# Side-chain swaps in a minibinder against a Lactobacillus HAD hydrolase

The target was a Lactobacillus HAD hydrolase of the TIGR02254 family.

Target sequence: MIYKQIIFDIDDTIIDFANTEYVALNSLFKFHGWNITPEIRKNYHAYNQGLWRLHEQGKLTYEELSEICFRDFIKREYDIDVNGKQIMAEYRHYFGNTHKLIPGAKEALQYFKNQGYYLAALSNGETFMQKKRLKLANVAQYFDLIITSQEAQASKPNPAIFDYFLVAVK

Starting binder sequence: EDAIVIQNSSKLLEALIGAEIKEISSEDEKVMSNGNILITRKVEFTTPSGRKITHPKLSRRKR

Predicted structure:
């Protein structure tokens, strides 16, 4: 074996993020009676990606992002005042319960595991959520280690998260 | 000590099954705030169909 360890991102590497976001938004908006359209989904995606870029730059904490994301988005699109943390918690419930794998992801994980690789998942986000998503997608068993930006106190692409992983492997 | 990182959503994992893996001669270093050095090299996967896909390989060096 030339290489011992493989680190996988979760979103759009193992799990289809676009599908996850689509299903979670539809479920959330249906629960609240908010009319959702393709344009609103496009707007949400761009807005949310912008918030995560600020987080990666250290300009926004995870806690702040969790509060402002839906608070400001729903106010902007519907002129409705909502409790942002409550709406985010509801969204995360749907997000964490819907998992479509990237085609061939499970087969590839099984292949590399059978080849003797140590497999890790590494993701920006919350440890509980990422472990739940992998478990419900029936692929958690392939991973010897799951590391998140919450545990590392550093987010991709900051090299510190990778340094944290390389220490933790042993 | 070395870890291959797979995180490009434009490439399907299935294509890597059975691929040959070859390290490409390249190296990048980043000095972290704790003084440790993160070394990035590249590995090339040649898929059974002949496609070439490049992923980073990371290692660390203590200061």
């Amino acid at each position: 074996m030339i290489y011992k360890q493989i680190i996988f991102d979760i979103d759009d590497t193992i799990i289809d993020f676009a599908n996850t976001e689509y299903v979670a938004l539809n479920s959330l908006f249906k629960f609240h009676g908010w009319n959702i359209t393709p344009e609103i989904r496009k707007n949400y995606h761009a807005y949310n990606q912008g918030l995560w870029r600020l987080h990666e730059q250290g300009k926004l904490t995870y806690e702040e992002l969790s509060e402002i994301c839906f608070r400001d988005f729903i106010k902007r699109e519907y002129d409705i005042d909502v409790n942002g943390k409550q709406i985010m918690a509801e969204y995360r419930h749907y997000f964490g319960n819907t998992h479509k794998l990237i085609p061939g992801a499970k087969e590839a994980l099984q292949y590399f595991k059978n080849q003797g690789y140590y497999l890790a998942a590494l993701s920006n986000g919350e440890t509980f959520m990422q472990k739940k998503r992998l478990k419900l997608a029936n692929v958690a068993q392939y991973f010897d280690l799951i590391i998140t930006s919450q545990e590392a106190q550093a987010s991709k692409p900051n090299p510190a998260i990778f340094d944290y992983f390389l220490v933790a492997v042993k | 000590e070395d870890a291959i990182v797979i995180q490009n959503s434009s490439k399907l994992l299935e294509a890597l099954i059975g691929a040959e893996i070859k390290e490409i001669s390249s190296e990048d270093e980043k000095v972290m705030s704790n003084g440790n050095i993160l070394i990035t090299r590249k590995v090339e996967f040649t898929t059974p169909s002949g496609r070439k896909i490049t992923h980073p390989k990371l290692s660390r060096r203590k200061r």

All structures and binding changes described here were predicted by computation, and none was measured.

## Candidate 1: isoleucine 4 to methionine, isoleucine 21 to tryptophan

In the starting binder, the first template, both isoleucines rested against target Tyr3, and Ile4 also formed backbone hydrogen bonds with target Gln5 and Ile7. The predicted result was a large setback. No reliable pose emerged, so contacts could not explain it.

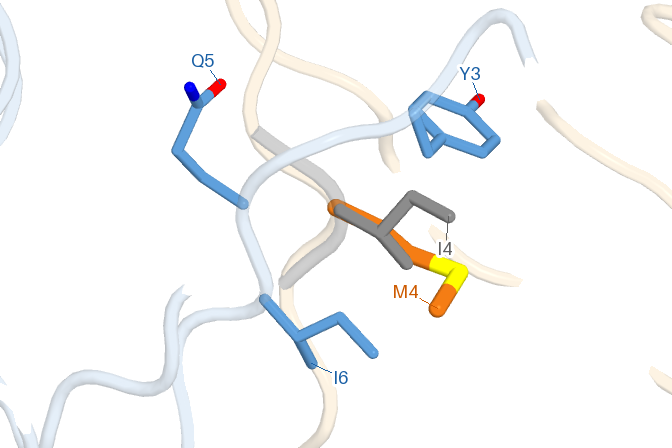
Isoleucine 4 (gray) to methionine (orange), with target Tyr3, Gln5 and Ile6 in blue. These views use one predicted model apiece and draw its polar contacts as dashes; the text follows the consensus of the predictions, so the two can differ.

## Candidate 2: aspartate 2 to valine, phenylalanine 45 to tyrosine, serine 59 to tyrosine

Binder Phe45 lay against target Phe112, while binder Asp2 and Ser59 grazed target Gln5 and Leu166, respectively. Modelled binding after these swaps was far weaker. The binder could not be placed with confidence, leaving the cause open.

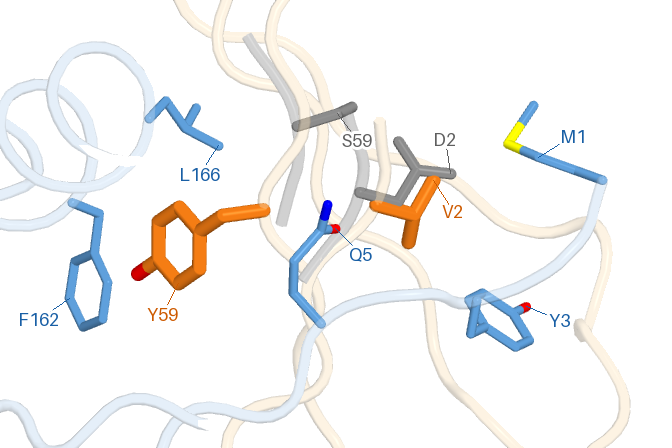
Aspartate 2 to valine and serine 59 to tyrosine, with target Tyr3, Gln5, Phe162 and Leu166.

## Candidate 3: glutamate 14 to aspartate, leucine 38 to alanine, leucine 58 to lysine

Binder Glu14 touched target Gly104. Both leucines met target Phe162, with Leu38 also reaching target Pro159. The swaps were predicted to be strongly affinity-reducing. There was no dependable pose, but removing hydrophobic cover from Phe162 was a plausible cost.

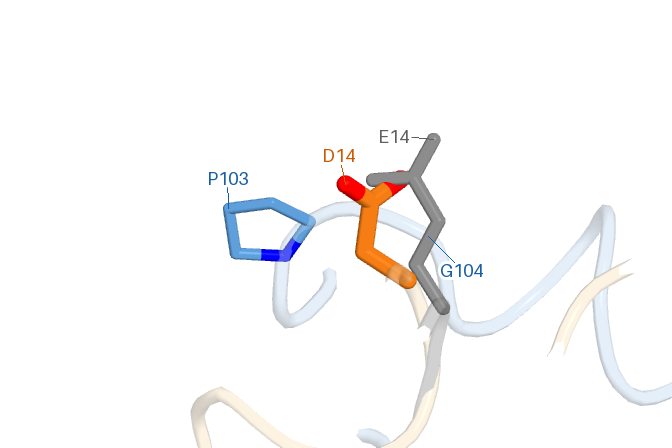
Glutamate 14 to aspartate, with target Pro103 and Gly104.

## Candidate 4: isoleucine 17 to histidine, leucine 38 to valine

Binder Ile17 sat against target Glu107, Ala108 and Tyr111, and binder Leu38 against target Pro159 and Phe162. Relative to the template, the computed outcome was sharply negative. The pose was uncertain, although a polar ring and a shorter side chain may have fitted these helical surfaces poorly.

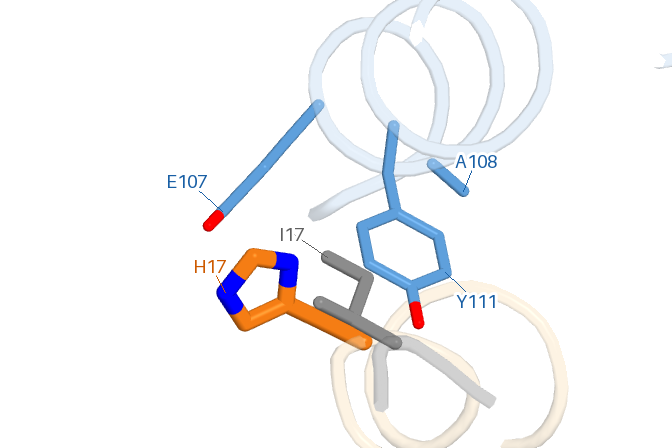
Isoleucine 17 to histidine, with target Glu107, Ala108 and Tyr111.

## Candidate 5: glutamate 1 to glutamine, histidine 55 to alanine

Binder Glu1 brushed target Gln5 and Leu166, while binder His55 had no lasting contact. Predicted target engagement improved, and this candidate became the template. Binder Gln1 kept those light contacts and also skimmed target Val169 and Lys170, while Ala55 found no steady partner. Such faint changes did not explain the gain.

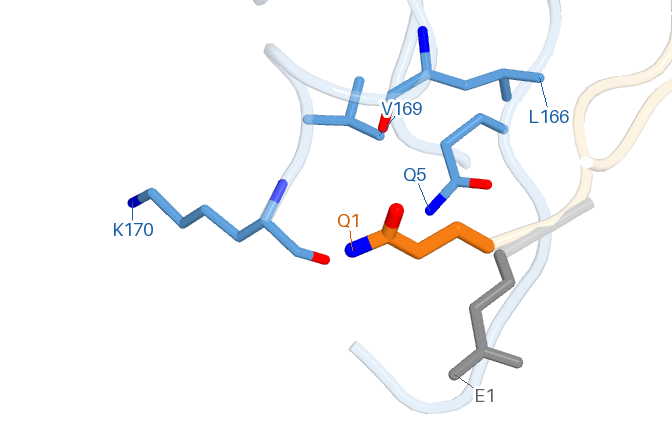
Glutamate 1 to glutamine, with target Gln5, Leu166, Val169 and Lys170.

## Candidate 6: alanine 3 to histidine, leucine 38 to isoleucine, arginine 60 to histidine

Binder Ala3 nestled against target Gln5, Ile7 and Phe165, and binder Leu38 against target Pro159 and Phe162. Binder Arg60 formed a salt bridge with target Asp163 and lay along target Leu166 and Val167.

This form was predicted to grip far less tightly. No trustworthy pose resulted. Histidine may have crowded position 3 and, being short and mostly uncharged, replaced arginine poorly.

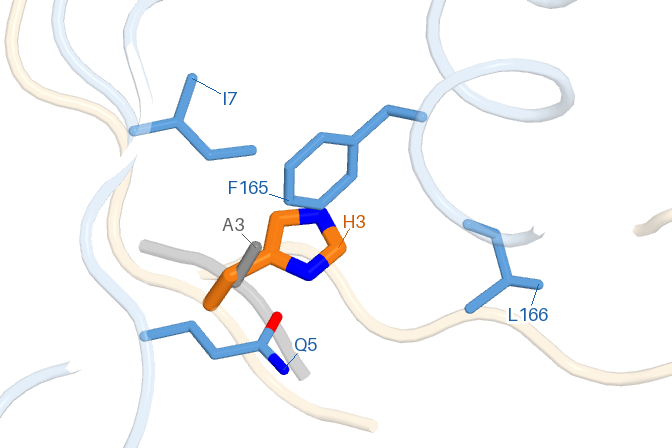
Alanine 3 to histidine, with target Gln5, Ile7, Phe165 and Leu166.

## Candidate 7: glutamine 7 to glutamate, glutamate 14 to lysine

Binder Gln7 lightly touched target Asp9, Thr13 and Lys156, and binder Glu14 met target Gly104. The prediction amounted to a neutral change, so the template stayed. Binder Lys14 kept the Gly104 contact. Binder Glu7 formed a salt bridge with target Lys156 but pressed against the like-charged target Asp9, so attraction and repulsion may have cancelled.

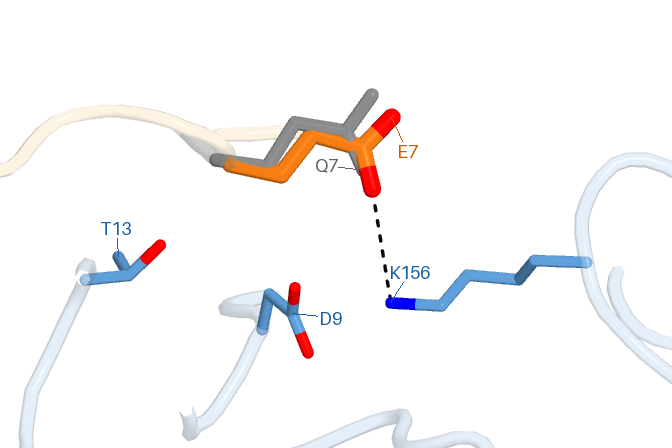
Glutamine 7 to glutamate, with target Asp9, Thr13 and Lys156.

## Candidate 8: glutamine 7 to isoleucine, glutamate 14 to aspartate, isoleucine 21 to threonine

In the template, Gln7 skimmed target Asp9, Thr13 and Lys156, Glu14 rested on target Gly104, and Ile21 just reached target Tyr117. Predicted binding was much weaker. Without a credible pose, the loss could not be traced to any contact.

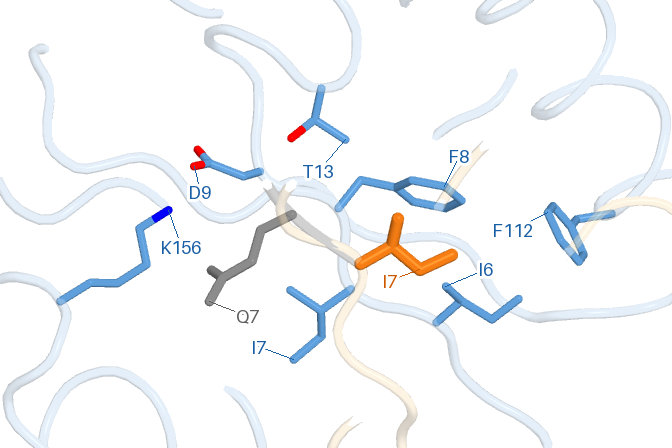
Glutamine 7 to isoleucine, with target residues including Asp9, Thr13 and Lys156.

## Candidate 9: glutamate 14 to lysine, lysine 30 to glutamine, lysine 57 to leucine

Binder Glu14 contacted target Gly104, while the template's Lys30 and Lys57 had no steady partners. The swaps were computed to be affinity-enhancing, and all three entered the template.

Binder Lys14 stayed on Gly104, and binder Gln30 met target Pro159. Binder Leu57 settled against target Tyr3, as did binder Ile4, Ile21 and Val43. A hydrophobic cluster around that aromatic ring probably helped, although no swap was tested alone.

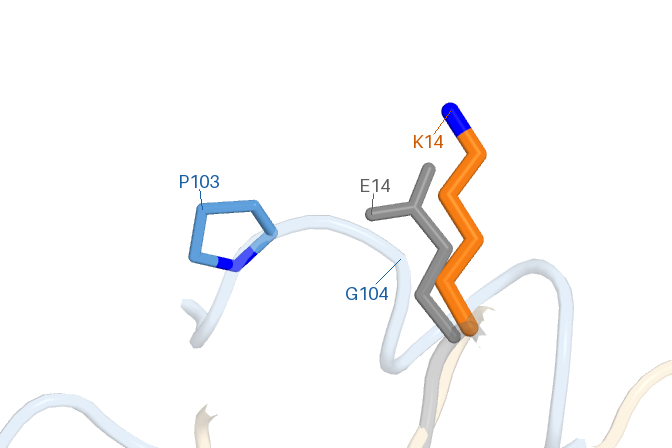
Glutamate 14 to lysine, with target Pro103 and Gly104.

## Candidate 10: isoleucine 4 to leucine, glutamine 7 to tyrosine

Binder Ile4 touched target Tyr3 and paired with the backbone of target Gln5 and Ile7. Binder Gln7 grazed target Asp9, Thr13 and Lys156. Against the template, the computed outcome was negative for binding.

Binder Leu4 kept the backbone bonds but lost Tyr3, while binder Tyr7 leaned on target Asp9, Lys156 and Phe162. Loosening the Tyr3 cluster may have outweighed the added contacts.

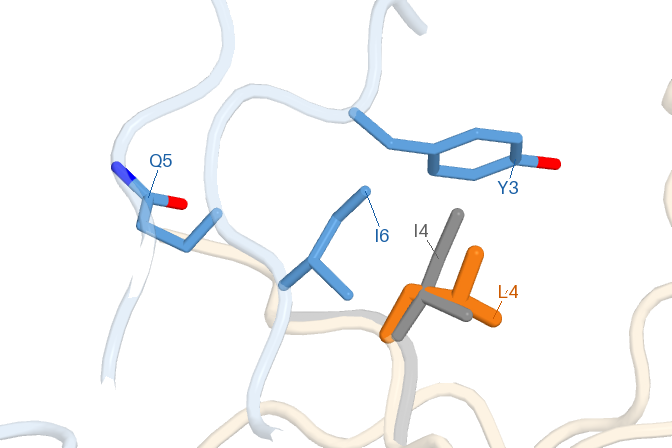
Isoleucine 4 to leucine, with target Tyr3, Gln5 and Ile6.

## Candidate 11: glycine 18 to serine, asparagine 34 to serine, phenylalanine 45 to leucine

On the binder, Gly18 made a backbone hydrogen bond to target Tyr111, Asn34 brushed target Asp163, and Phe45 met target Phe112. Modelled target engagement was reduced.

Binder Ser18 kept its bond and Ser34 gained one to Asp163, but Leu45 lost Phe112. Binder Arg60 also lost its salt bridge, and binder Leu38 left target Phe162. Those losses likely dominated.

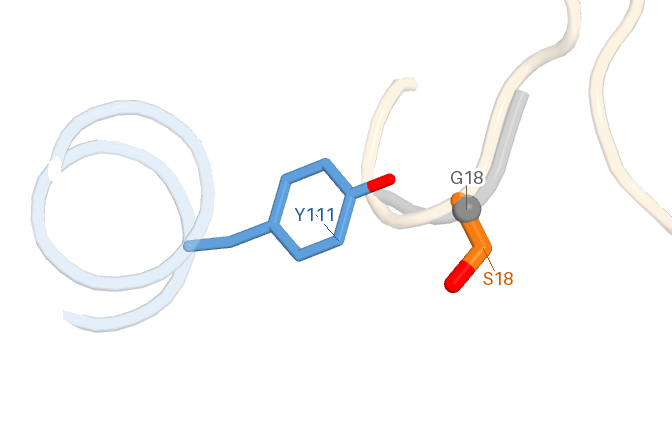
Glycine 18 to serine, with target Tyr111.

## Candidate 12: isoleucine 4 to leucine, asparagine 36 to glutamine, leucine 58 to methionine

Besides its backbone pairing, binder Ile4 touched target Tyr3. Binder Asn36 grazed target Asp163, and binder Leu58 covered target Phe162. This form was expected to grip less tightly.

Binder Gln36 and Met58 kept their partners. Binder Leu4 stayed paired but traded Tyr3 for target Ile6, and binder Leu38 slipped off Phe162. Poorer packing around both rings was a possible cause.

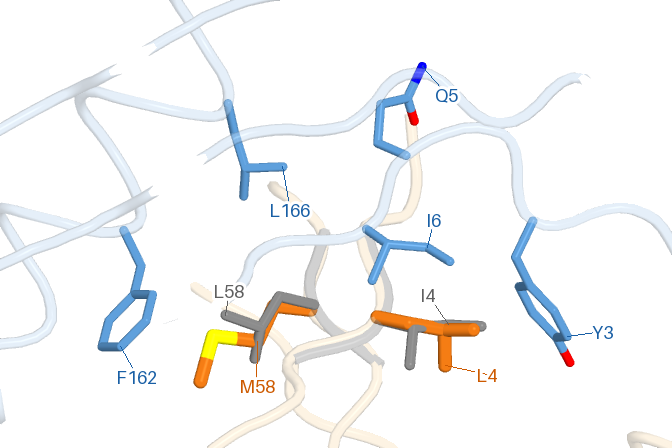
Isoleucine 4 to leucine and leucine 58 to methionine, with target Tyr3, Ile6, Phe162 and Leu166.

## Candidate 13: glutamine 1 to proline, asparagine 34 to valine, serine 59 to alanine

These binder residues made only glancing contacts: Gln1 with target Gln5 and Leu166, Asn34 with target Asp163, and Ser59 with Leu166. The prediction was a major setback.

Binder Pro1 remained peripheral and Ala59 disengaged. Binder Val34 landed on target Pro159, which binder Gln30 and Leu38 lost, while binder Met32 left Asp163. Valine may have displaced better packing along this helix.

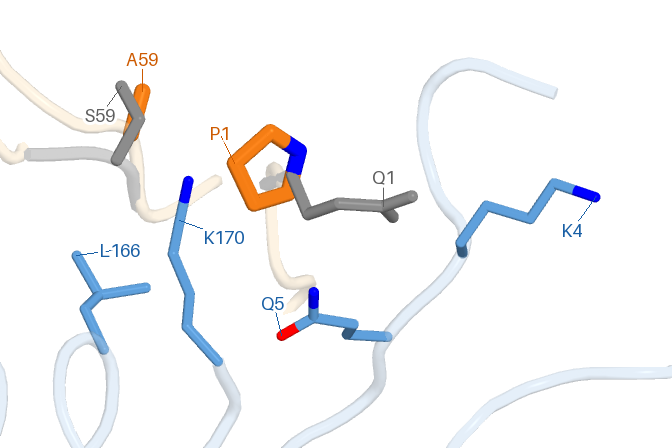
Glutamine 1 to proline and serine 59 to alanine, with target Lys4, Gln5, Leu166 and Lys170.

## Candidate 14: alanine 3 to isoleucine, isoleucine 4 to arginine, isoleucine 21 to valine

Binder Ala3 lay against target Gln5 and Ile7, whose backbones paired with binder Ile4. Binder Ile4 and Ile21 both touched target Tyr3. Computed binding was far weaker.

Binder Val21 kept Tyr3, but Ile3 moved to target Val169 and Arg4 to target Ile2. Position 4 lost its backbone bonds, and binder Ile6 lost its bond to target Asp9. The bulkier side chains apparently pushed the first strand out of alignment.

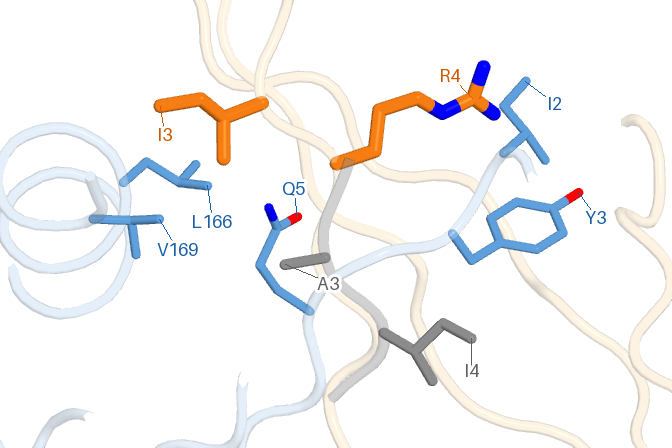
Isoleucine 4 to arginine and alanine 3 to isoleucine, with the old binder overlaid on the new pose beside target Ile2, Tyr3, Gln5 and Val169.

## Candidate 15: isoleucine 4 to leucine, leucine 13 to phenylalanine, isoleucine 21 to phenylalanine

Both binder isoleucines contacted target Tyr3, and binder Leu13 fitted against target Phe8, Ala105 and Ala108. The swaps were predicted to reduce affinity greatly.

Binder Leu4 retained its pairing and, this time, Tyr3. Binder Phe21 added target Ile2, and binder Phe13 added target Thr13, Ile14 and Gly104. However, binder Ser10 lost its backbone bond to target Asp12, and binder Lys14 left Gly104. The ring at position 13 may have distorted the loop even while touching more of the target.

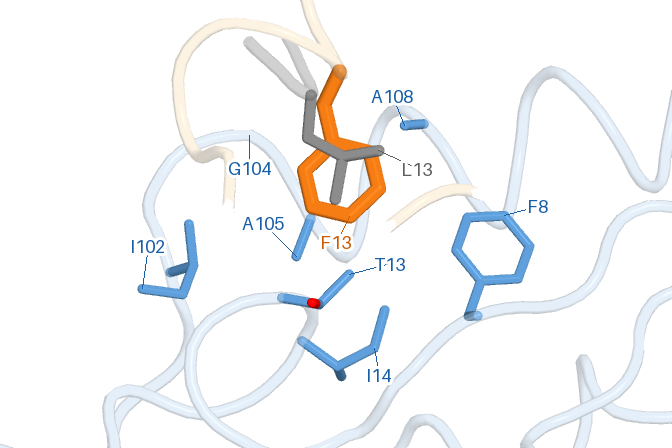
Leucine 13 to phenylalanine, with target Phe8, Thr13, Ile14, Gly104, Ala105 and Ala108.

## Candidate 16: aspartate 2 to glutamate, serine 9 to alanine, leucine 58 to isoleucine

On the binder, Asp2 skimmed target Lys4 and Gln5, Ser9 brushed target Asp12 and Thr13, and Leu58 rested on target Phe162. Predicted engagement improved, making this candidate the template.

Binder Glu2 remained marginal. Binder Ala9 formed a backbone hydrogen bond with Asp12 and sat against Thr13, while binder Ile58 spanned target Phe162 and Leu166. Binder Val5 also reached Phe162. A better-seated loop and broader hydrophobic packing probably contributed, though neither was isolated.

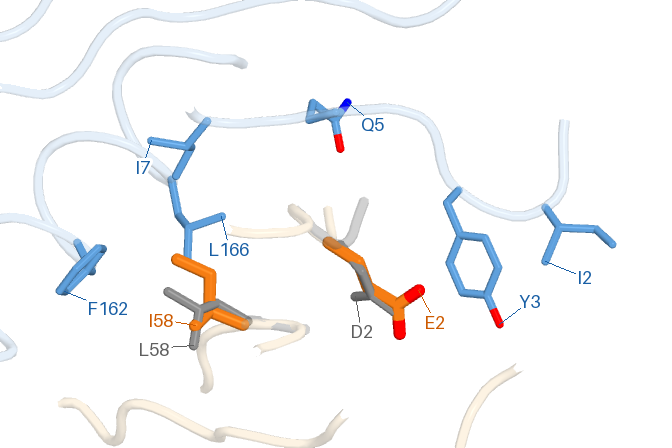
Leucine 58 to isoleucine and aspartate 2 to glutamate, with target Tyr3, Gln5, Phe162 and Leu166.

## Candidate 17: lysine 14 to histidine, glutamate 23 to tryptophan

Binder Lys14 lay on target Gly104, and binder Glu23 shared a backbone hydrogen bond with target Tyr3. Compared with the template, the computed outcome was negative. Binder His14 scarcely reached Gly104 and Trp23 held no stable contact, suggesting that the rings fitted worse than the flexible chains they replaced.

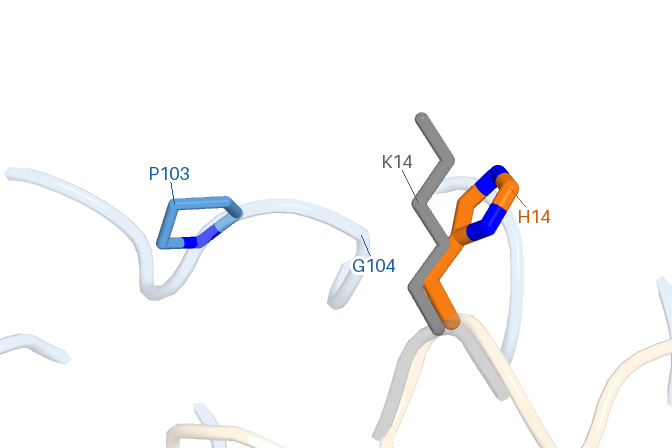
Lysine 14 to histidine, with target Pro103 and Gly104.

## The resulting design

Candidate 16 was best overall, with far better predicted binding than the start. It combined the swaps from candidates 5, 9 and 16.

Final binder sequence: QEAIVIQNASKLLKALIGAEIKEISSEDEQVMSNGNILITRKVEFTTPSGRKITAPLISRRKR

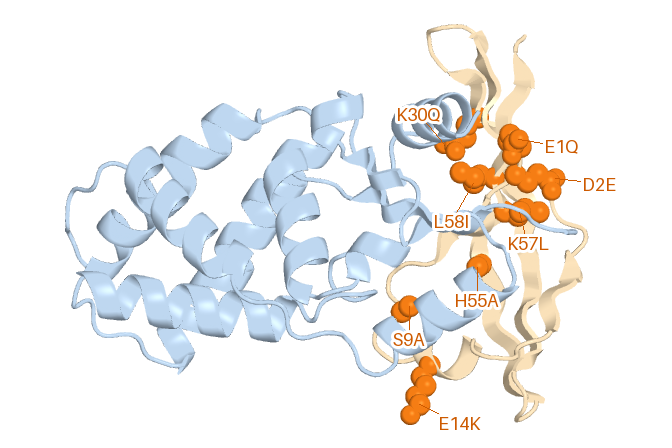
The final complex, with the target pale blue, the binder pale orange and side chains differing from the start as orange spheres.

## What the predictions favored

The predictions favored a binder strand paired with the target's backbone. Binder Ile4 and Ile6 bonded to target Gln5, Ile7 and Asp9, with a small alanine at binder position 3. Binder residues 8 to 10 extended the backbone bonding to target Asp12 and Thr13.

Around that strand, the models preferred closely fitting hydrophobic side chains. Binder Ile4, Ile21, Val43 and Leu57 surrounded target Tyr3. Binder Leu13, Leu16, Ile17 and the aromatic Phe45 covered the target helix from Ala105 to Phe112. Binder Val5, Leu38 and Ile58 gathered on target Phe162, and the long, positive binder Arg60 paired with target Asp163.

Because the swaps came in groups, the cautions remained inferences. The predictions argued against replacing binder Ile4 or Leu38, even conservatively, adding bulk at positions 3 or 13, or giving up Phe45 or Arg60. They favored extra contacts that left the backbone pairing, hydrophobic clusters and salt bridge intact.